The target is a type II toxin-antitoxin system RelE/ParE family toxin.

Target sequence: MSPEHGARRSQVVMVEPALTQLAKFTASETHRLDRAIVAISVNPKIGTSVPDTLLRDYTDDVDGVRVIYYVTALGTITIVAYVEA

Starting nanobody, numbered sequentially along the chain: QVQLVESGGSLVQPGGSLRLSCAASGRTSSIIVVGWFRQAPGKEREFVAAITWIDGRTNYADSAKGRFTLSRDNTKNTVYLQMNSLKPDDTAVYYCAALSVDLIRRGRRGYGYWGQGTQVTVSS

A model of the two together, with the target as the first chain:
């Protein structure tokens, strides 16, 4: 394996209902969400699997952010379906 | 806020096929995932298949792979479970279930809306 894997990130795509939720966010909420999105993009498996679904649930209690997302089989694209801040 | 009604369950012979429907109503725009579960007498309810509402991606339990196909009608709020090569072991009440935005907002981490079920019986 190449030792230089550290720069690669999963591409993040926002879909409904997350798009509509994001449009209602304040600047503060958006900033906290951005930190969560970066964390997910660097490590797409960070969220807890939702049983019997393809979804993952990432919750950051410090920032008060929750993201429901799922990742393609190769991990190159992450689809964000729900956000809360 | 979401109501689910299953239909299509019947008596079929081994090797036969059957298509189940799950019609969603209410706040259907809030649905994230629809799944099918089944429960045979004396057994625990088990996962069969699920479809992610946004992009139609599916996932299947091992018992369903290769025999069952889950699909969604893009013009309706209806999900179909096509069951082929049916065996007596597939005999169960089949339930449709949904995970929606309101359930997630309330802190749920799984399916929270359930239909009443439809009986599938595979017998000669």
């Amino acid at each position: 394996m190449s030792p230089e894997h550290g720069a690669r990130r999963s591409q993040v795509v926002m879909v409904e209902p997350a798009l509509t939720q994001l449009a209602k966010f304040t600047a503060s909420e958006t900033h906290r969400l951005d930190r969560a999105i970066v964390a997910i993009s660097v490590n797409p498996k960070i969220g807890t699997s939702v049983p019997d679904t393809l979804l993952r649930d990432y919750t950051d209690d410090v920032d008060g952010v929750r993201v429901i997302y799922y990742v393609t089989a190769l991990g190159t694209i992450t689809i964000v379906a729900y956000v809360e801040a | 806020q979401v109501q689910l009604v299953e239909s299509g369950g019947s008596l079929v012979q081994p090797g036969g096929s059957l298509r189940l429907s799950c019609a969603a109503s209410g706040r259907t725009s809030s649905i994230i995932v629809v799944g099918w579960f089944r429960q045979a007498p004396g057994k625990e309810r088990e996962f069969v298949a699920a479809i992610t509402w946004i992009d139609g991606r599916t996932n299947y339990a091992d018992s369903a792979k290769g025999r069952f196909t889950l699909s969604r009608d893009n013009t309706k709020n209806t999900v179909y479970l096509q069951m082929n090569s049916l065996k007596p072991d597939d005999t169960a009440v089949y339930y449709c279930a949904a995970l929606s935005v309101d359930l997630i907002r309330r802190g749920r981490r799984g399916y929270g809306y359930w239909g009443q079920g439809t009986q599938v019986t595979v017998s000669s």

All structures and binding outcomes here are computational predictions, and none has been measured.

## Mutant 1: Y111T

Y111T, in CDR3, greatly reduces predicted binding. The tyrosine lies against target loop residues D52 and T53 and hydrogen-bonds to the D52 backbone. Threonine is probably too short to do the same, and the mutant cannot be placed reliably on the target. The starting design remains the parent.

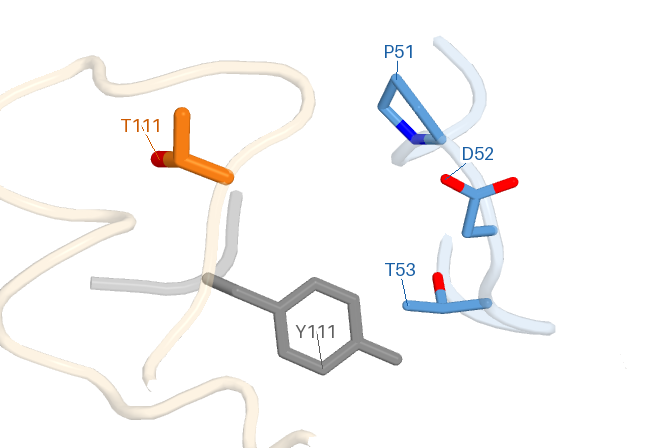
Y111T beside target P51, D52 and T53, with the old side chain in gray, the new one in orange and target residues in blue. Only one of the repeated predictions is pictured each time, with dashes for its possible hydrogen bonds; a bond that most other predictions lack is treated as absent in the text.

## Mutant 2: L99A

With L99A in CDR3, the design ranks lower, so leucine stays. It only grazes target V50 and L55, but alanine holds no steady contact, and binder R109 loses its salt bridge to target D57. New packing elsewhere does not compensate, which suggests that bulk here helps position CDR3.

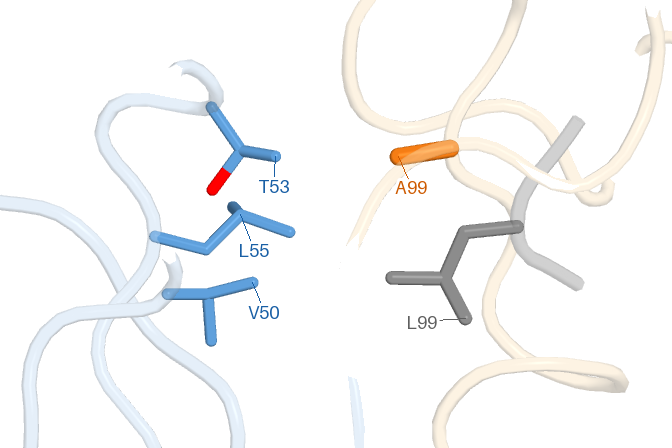
L99A with target V50, T53 and L55.

## Mutant 3: R108N

The CDR3 mutation R108N leaves predicted binding essentially unchanged and is not kept. Either residue hydrogen-bonds to target R66 through its own backbone, which may be why the side chain matters little.

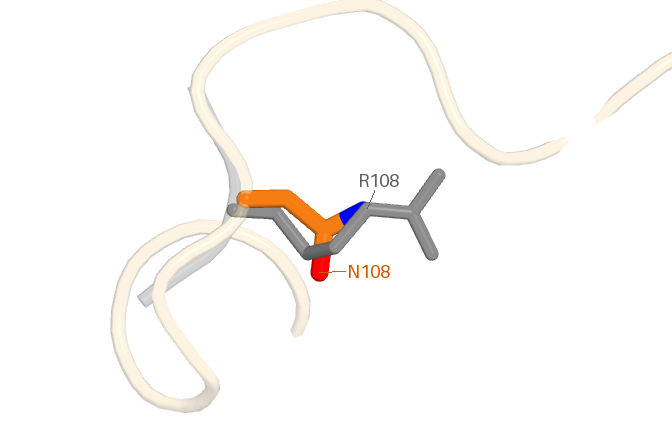
R108N, with no target residue close enough to draw.

## Mutant 4: D55W

D55W, in CDR2, ranks far higher and becomes the parent. The aspartate rests on target Y70 and hydrogen-bonds to it. Tryptophan keeps the packing and extends it to target T72 and I79, while binder T52 now supplies a hydrogen bond to Y70. Binder I32 also gains contact with target P17. A large aromatic ring probably suits this mostly nonpolar patch better than a carboxylate, which is costly to bury.

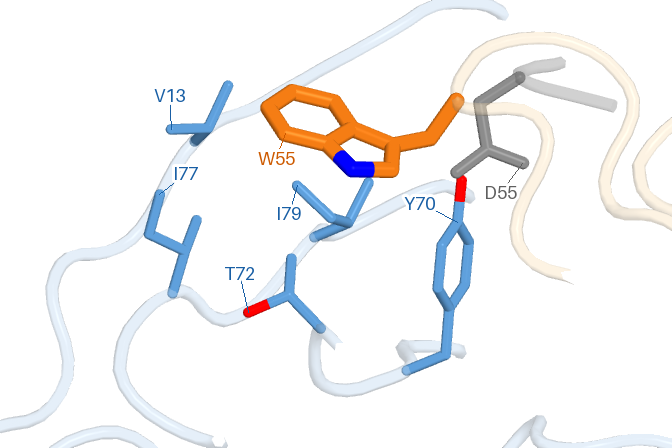
D55W among target V13, Y70, T72, I77 and I79.

## Mutant 5: S29E

The predicted effect of S29E, in CDR1, is neutral. Serine and glutamate both merely brush target P17, so the new charge seems to find no partner. The parent keeps serine.

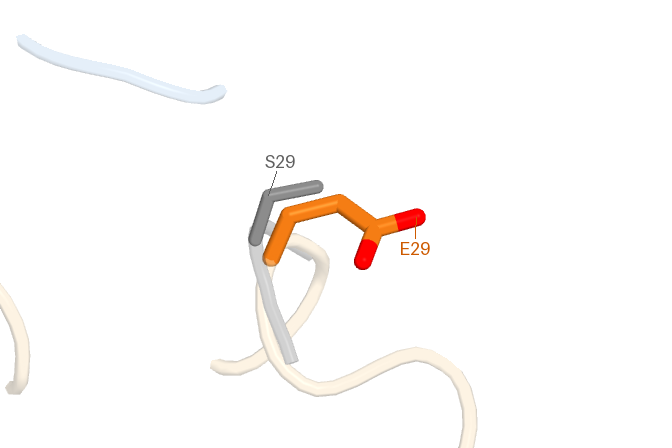
S29E, with no target residue within drawing distance.

## Mutant 6: T52S, I104L and Y111E

Combining T52S in CDR2 with I104L and Y111E in CDR3 sharply reduces predicted binding, and the set is dropped. In the parent, T52 hydrogen-bonds to target Y70, I104 sits against target I68 and Y82, and Y111 covers target D52 and T53. The mutant has no dependable binding geometry. Y111E is a plausible culprit, since it removes the ring again and puts an acid near target D52, but its effect is not isolated.

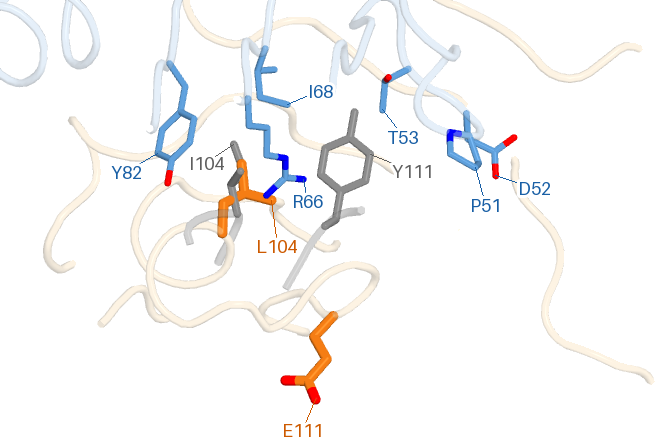
I104L and Y111E with target D52, T53, R66, I68 and Y82.

## Mutant 7: R57N, V101L and R105G

R57N in CDR2, together with V101L and R105G in CDR3, ranks far worse, so the parent stands. Binder R57 lies along target L54, Y70, T72 and A73 and hydrogen-bonds to the V71 backbone. Binder V101 meets target P17 and Y82, while binder R105 only skims Q21 and Y82 of the target. With no trustworthy model of the mutant complex, lost reach at 57, crowding at 101 and a looser loop at 105 all remain possible causes.

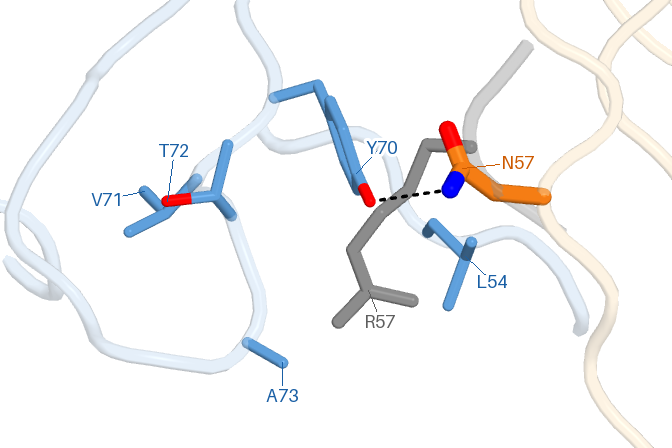
R57N with target L54, Y70, V71, T72 and A73.

## Mutant 8: I32E, V33I and I104N

I32E and V33I in CDR1, with I104N in CDR3, have a strongly negative predicted effect and are discarded. In the parent, I32 contacts target P17, L55 and A81, V33 contacts target T53 and L55, and I104 contacts target I68 and Y82. The mutant docks differently: E32 still meets target L55 and hydrogen-bonds to the L54 backbone, I33 hardly reaches the target, and N104 has no stable contact. Polar groups on two nonpolar patches are a likely cause, though the mutations cannot be separated.

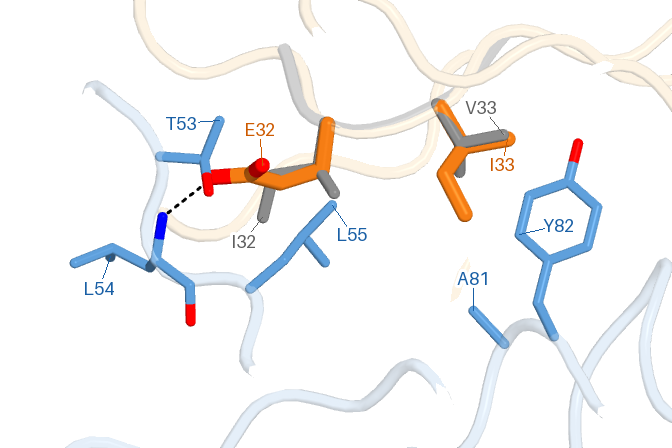
I32E and V33I near target T53, L54, L55, A81 and Y82, with the old binder superposed on the new pose.

## Mutant 9: R57M

Predicted binding is improved by R57M in CDR2, which is carried forward. Methionine gives up arginine's hydrogen bond to the target V71 backbone and its contact with A73, and lies against target L54, Y70, V71 and T72. Binder T52 gains contact with target L54, while binder W55 loses target T72. Arginine's useful feature was probably its long aliphatic stem, which methionine mimics without the charge.

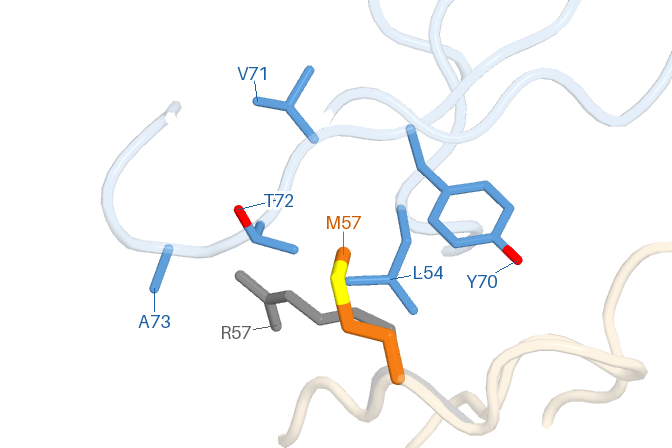
R57M beside target L54, Y70, V71, T72 and A73.

## Mutant 10: L99I, L103T and I104V

The CDR3 mutations L99I, L103T and I104V together rank better, giving a new parent. I99 packs against target L55, which leucine only grazed. V104 preserves the contacts with target I68 and Y82 and the backbone hydrogen bond to target R66, and position 103 has no steady contact before or after.

Elsewhere, the backbones of binder W55 and R108 gain hydrogen bonds to target Y70 and R66 respectively, while binder V33, T52 and R105 lose some packing. CDR3 may be better seated, but no single mutation can take the credit.

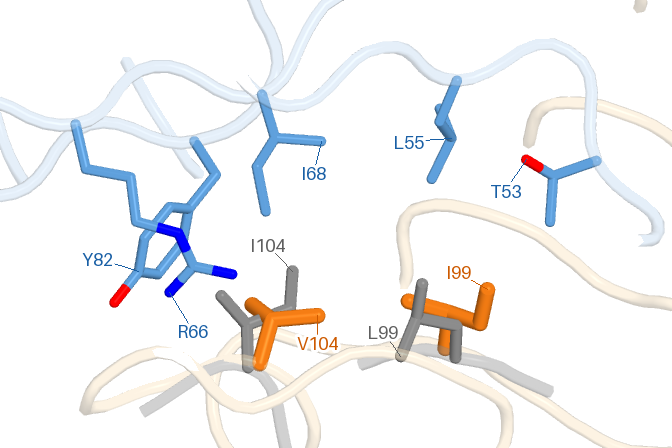
I104V and L99I with target T53, L55, R66, I68 and Y82.

## Mutant 11: V104S

V104S, in CDR3, ranks far lower, and valine is retained. Serine trades the packing on target I68 and Y82 for hydrogen bonds to target D57 and R66, and the nanobody shifts to another pose. Those polar contacts apparently cannot replace a hydrophobic anchor.

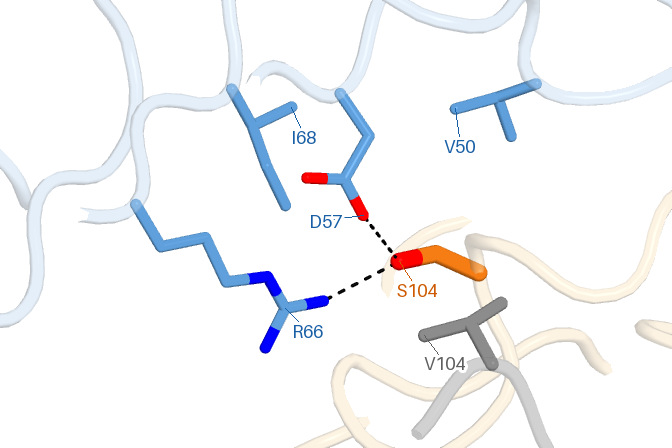
V104S near target V50, D57, R66 and I68, with the old binder superposed on the new pose.

## Mutant 12: T58M

T58M, in CDR2, ranks about level with the parent and is not adopted. Like threonine, methionine makes only glancing contact with target L54, so its extra nonpolar surface seems to go unused.

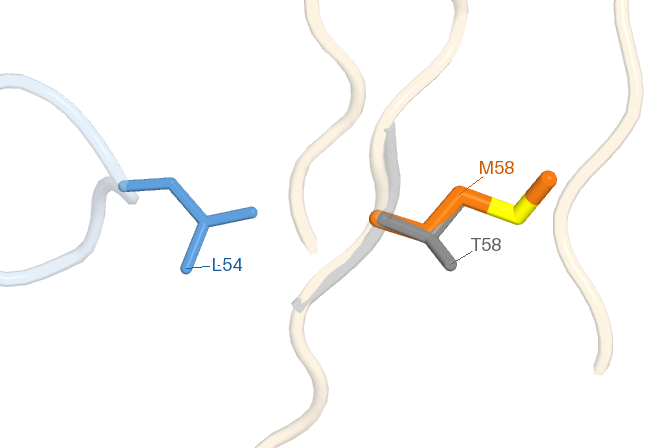
T58M beside target L54.

## Mutant 13: S30D

With S30D in CDR1, predicted binding is about the same, and serine stays. Both residues sit at the rim of the interface, just reaching target P17.

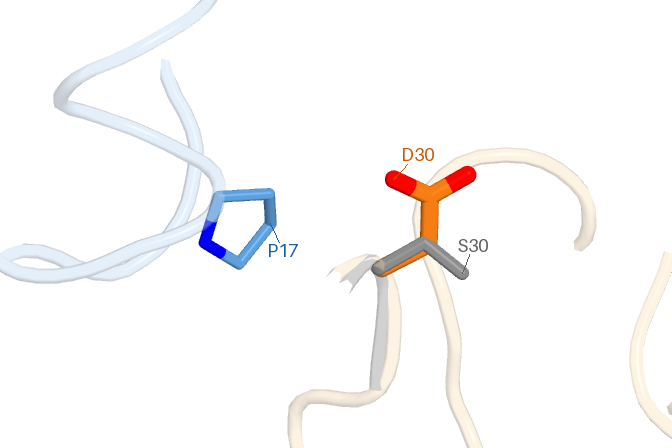
S30D beside target P17.

## Mutant 14: T52D

The predicted effect of T52D, in CDR2, is negative, so threonine is kept. Aspartate still touches and hydrogen-bonds to target Y70, but binder W55 loses its backbone hydrogen bond to that tyrosine, and binder I32 loses target A81. A charge here may unsettle the neighboring loops.

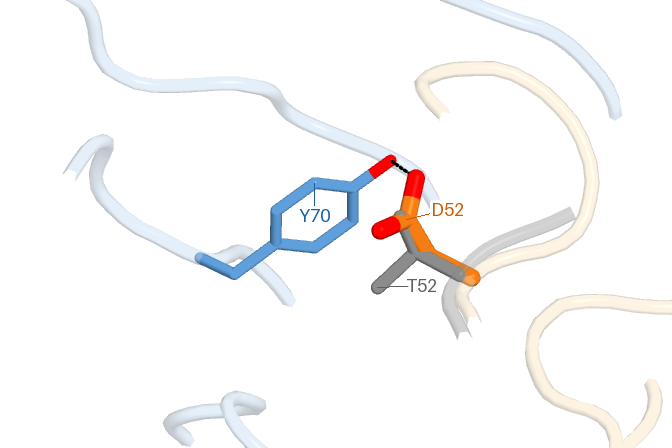
Binder mutation T52D beside target Y70.

## Mutant 15: S30E

S30E, in CDR1, makes no appreciable difference to the ranking and is left out. Glutamate, like serine, only brushes target P17, and a new contact between binder I32 and target Y82 brings no evident benefit.

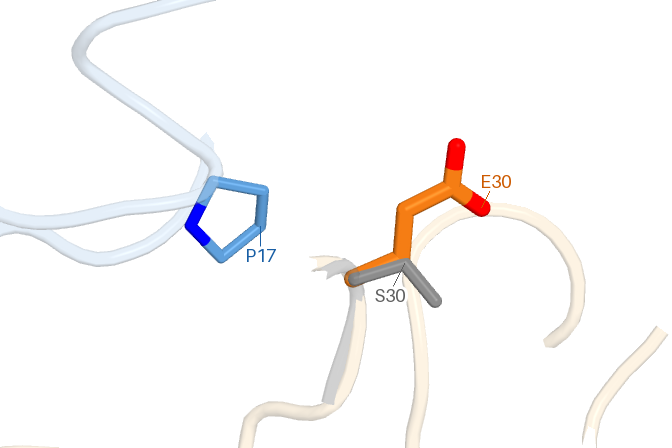
S30E beside target P17.

## Mutant 16: V33L

Predicted binding is effectively unchanged by V33L in CDR1, and the parent keeps valine. Leucine holds the contact with target L55 and adds T53, and binder T52 reaches target L54. However, binder W55 loses its backbone hydrogen bond to target Y70, so the changes may cancel.

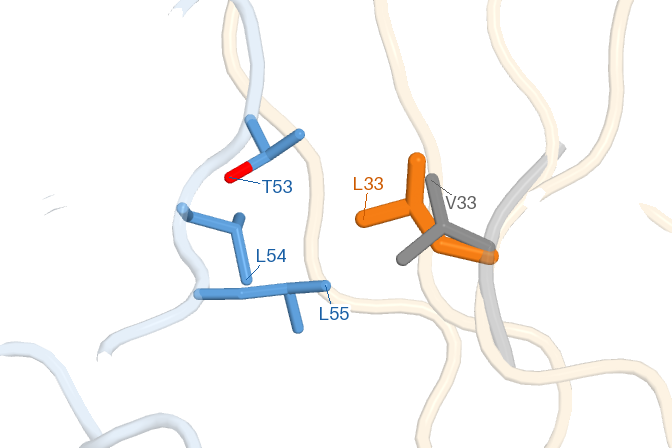
V33L with target T53, L54 and L55.

## Mutant 17: I31F, I32Y and R109P

I31F and I32Y in CDR1, with R109P in CDR3, rank far worse and are not kept. Position 31 loses its light touch on target P17, and Y32 keeps target P17 and A81 but exchanges L55 for Y82. P109 rests on target V50, D57 and I68 but cannot form arginine's salt bridge to D57. Binder W55 and R108 lose their backbone hydrogen bonds to the target, although binder G107 gains one to target R66. The missing salt bridge and proline's rigidity may be responsible, but so may the bulkier CDR1.

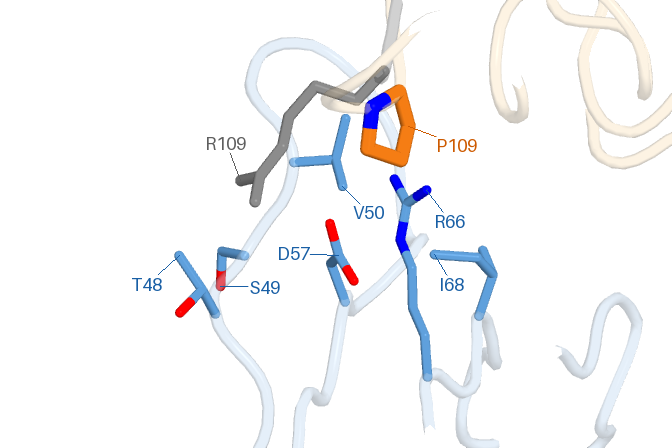
R109P among target T48, S49, V50, D57, R66 and I68.

## The best design

Mutant 10 is the best overall and ranks far higher than the start, with a confidently predicted interface. It carries D55W, R57M, L99I, L103T and I104V.

Final sequence: QVQLVESGGSLVQPGGSLRLSCAASGRTSSIIVVGWFRQAPGKEREFVAAITWIWGMTNYADSAKGRFTLSRDNTKNTVYLQMNSLKPDDTAVYYCAAISVDTVRRGRRGYGYWGQGTQVTVSS

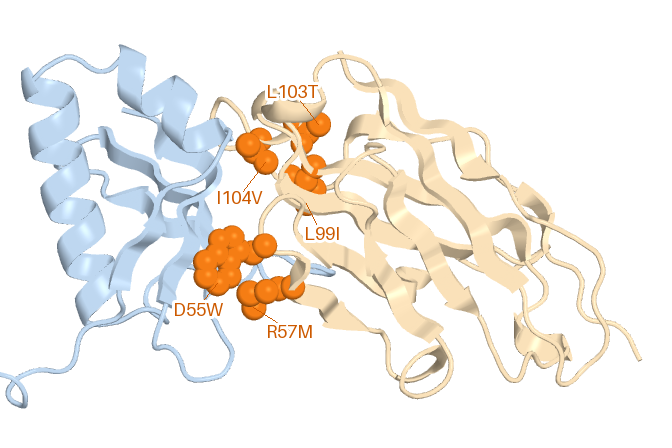
The final complex, with the target in pale blue, the binder in pale orange and the side chains that differ from the start as orange spheres.

## What this target wants from a binder

The predictions favor nonpolar coverage around target Y70, with tryptophan at binder position 55, methionine at 57 and a neutral hydrogen-bonding threonine at 52. They also favor aliphatic side chains at binder positions 32, 33 and 99 around target L55, and at 104 against target I68 and Y82, with binder V101 nearby on target P17 and Y82.

The favored designs keep binder Y111 on target D52 and T53, where framework residues F37 and F47 also meet D52. They retain the salt bridge from binder R109 to target D57, although it is never tested alone, and CDR3 backbone hydrogen bonding to target R66.

The substitutions tried at binder positions 29, 30, 58 and 108 make little predicted difference. The predictions argue against trimming binder residues 99 or 111, placing an acid at 52, or exchanging the hydrophobic contact at 104 for a polar one, even when new hydrogen bonds result.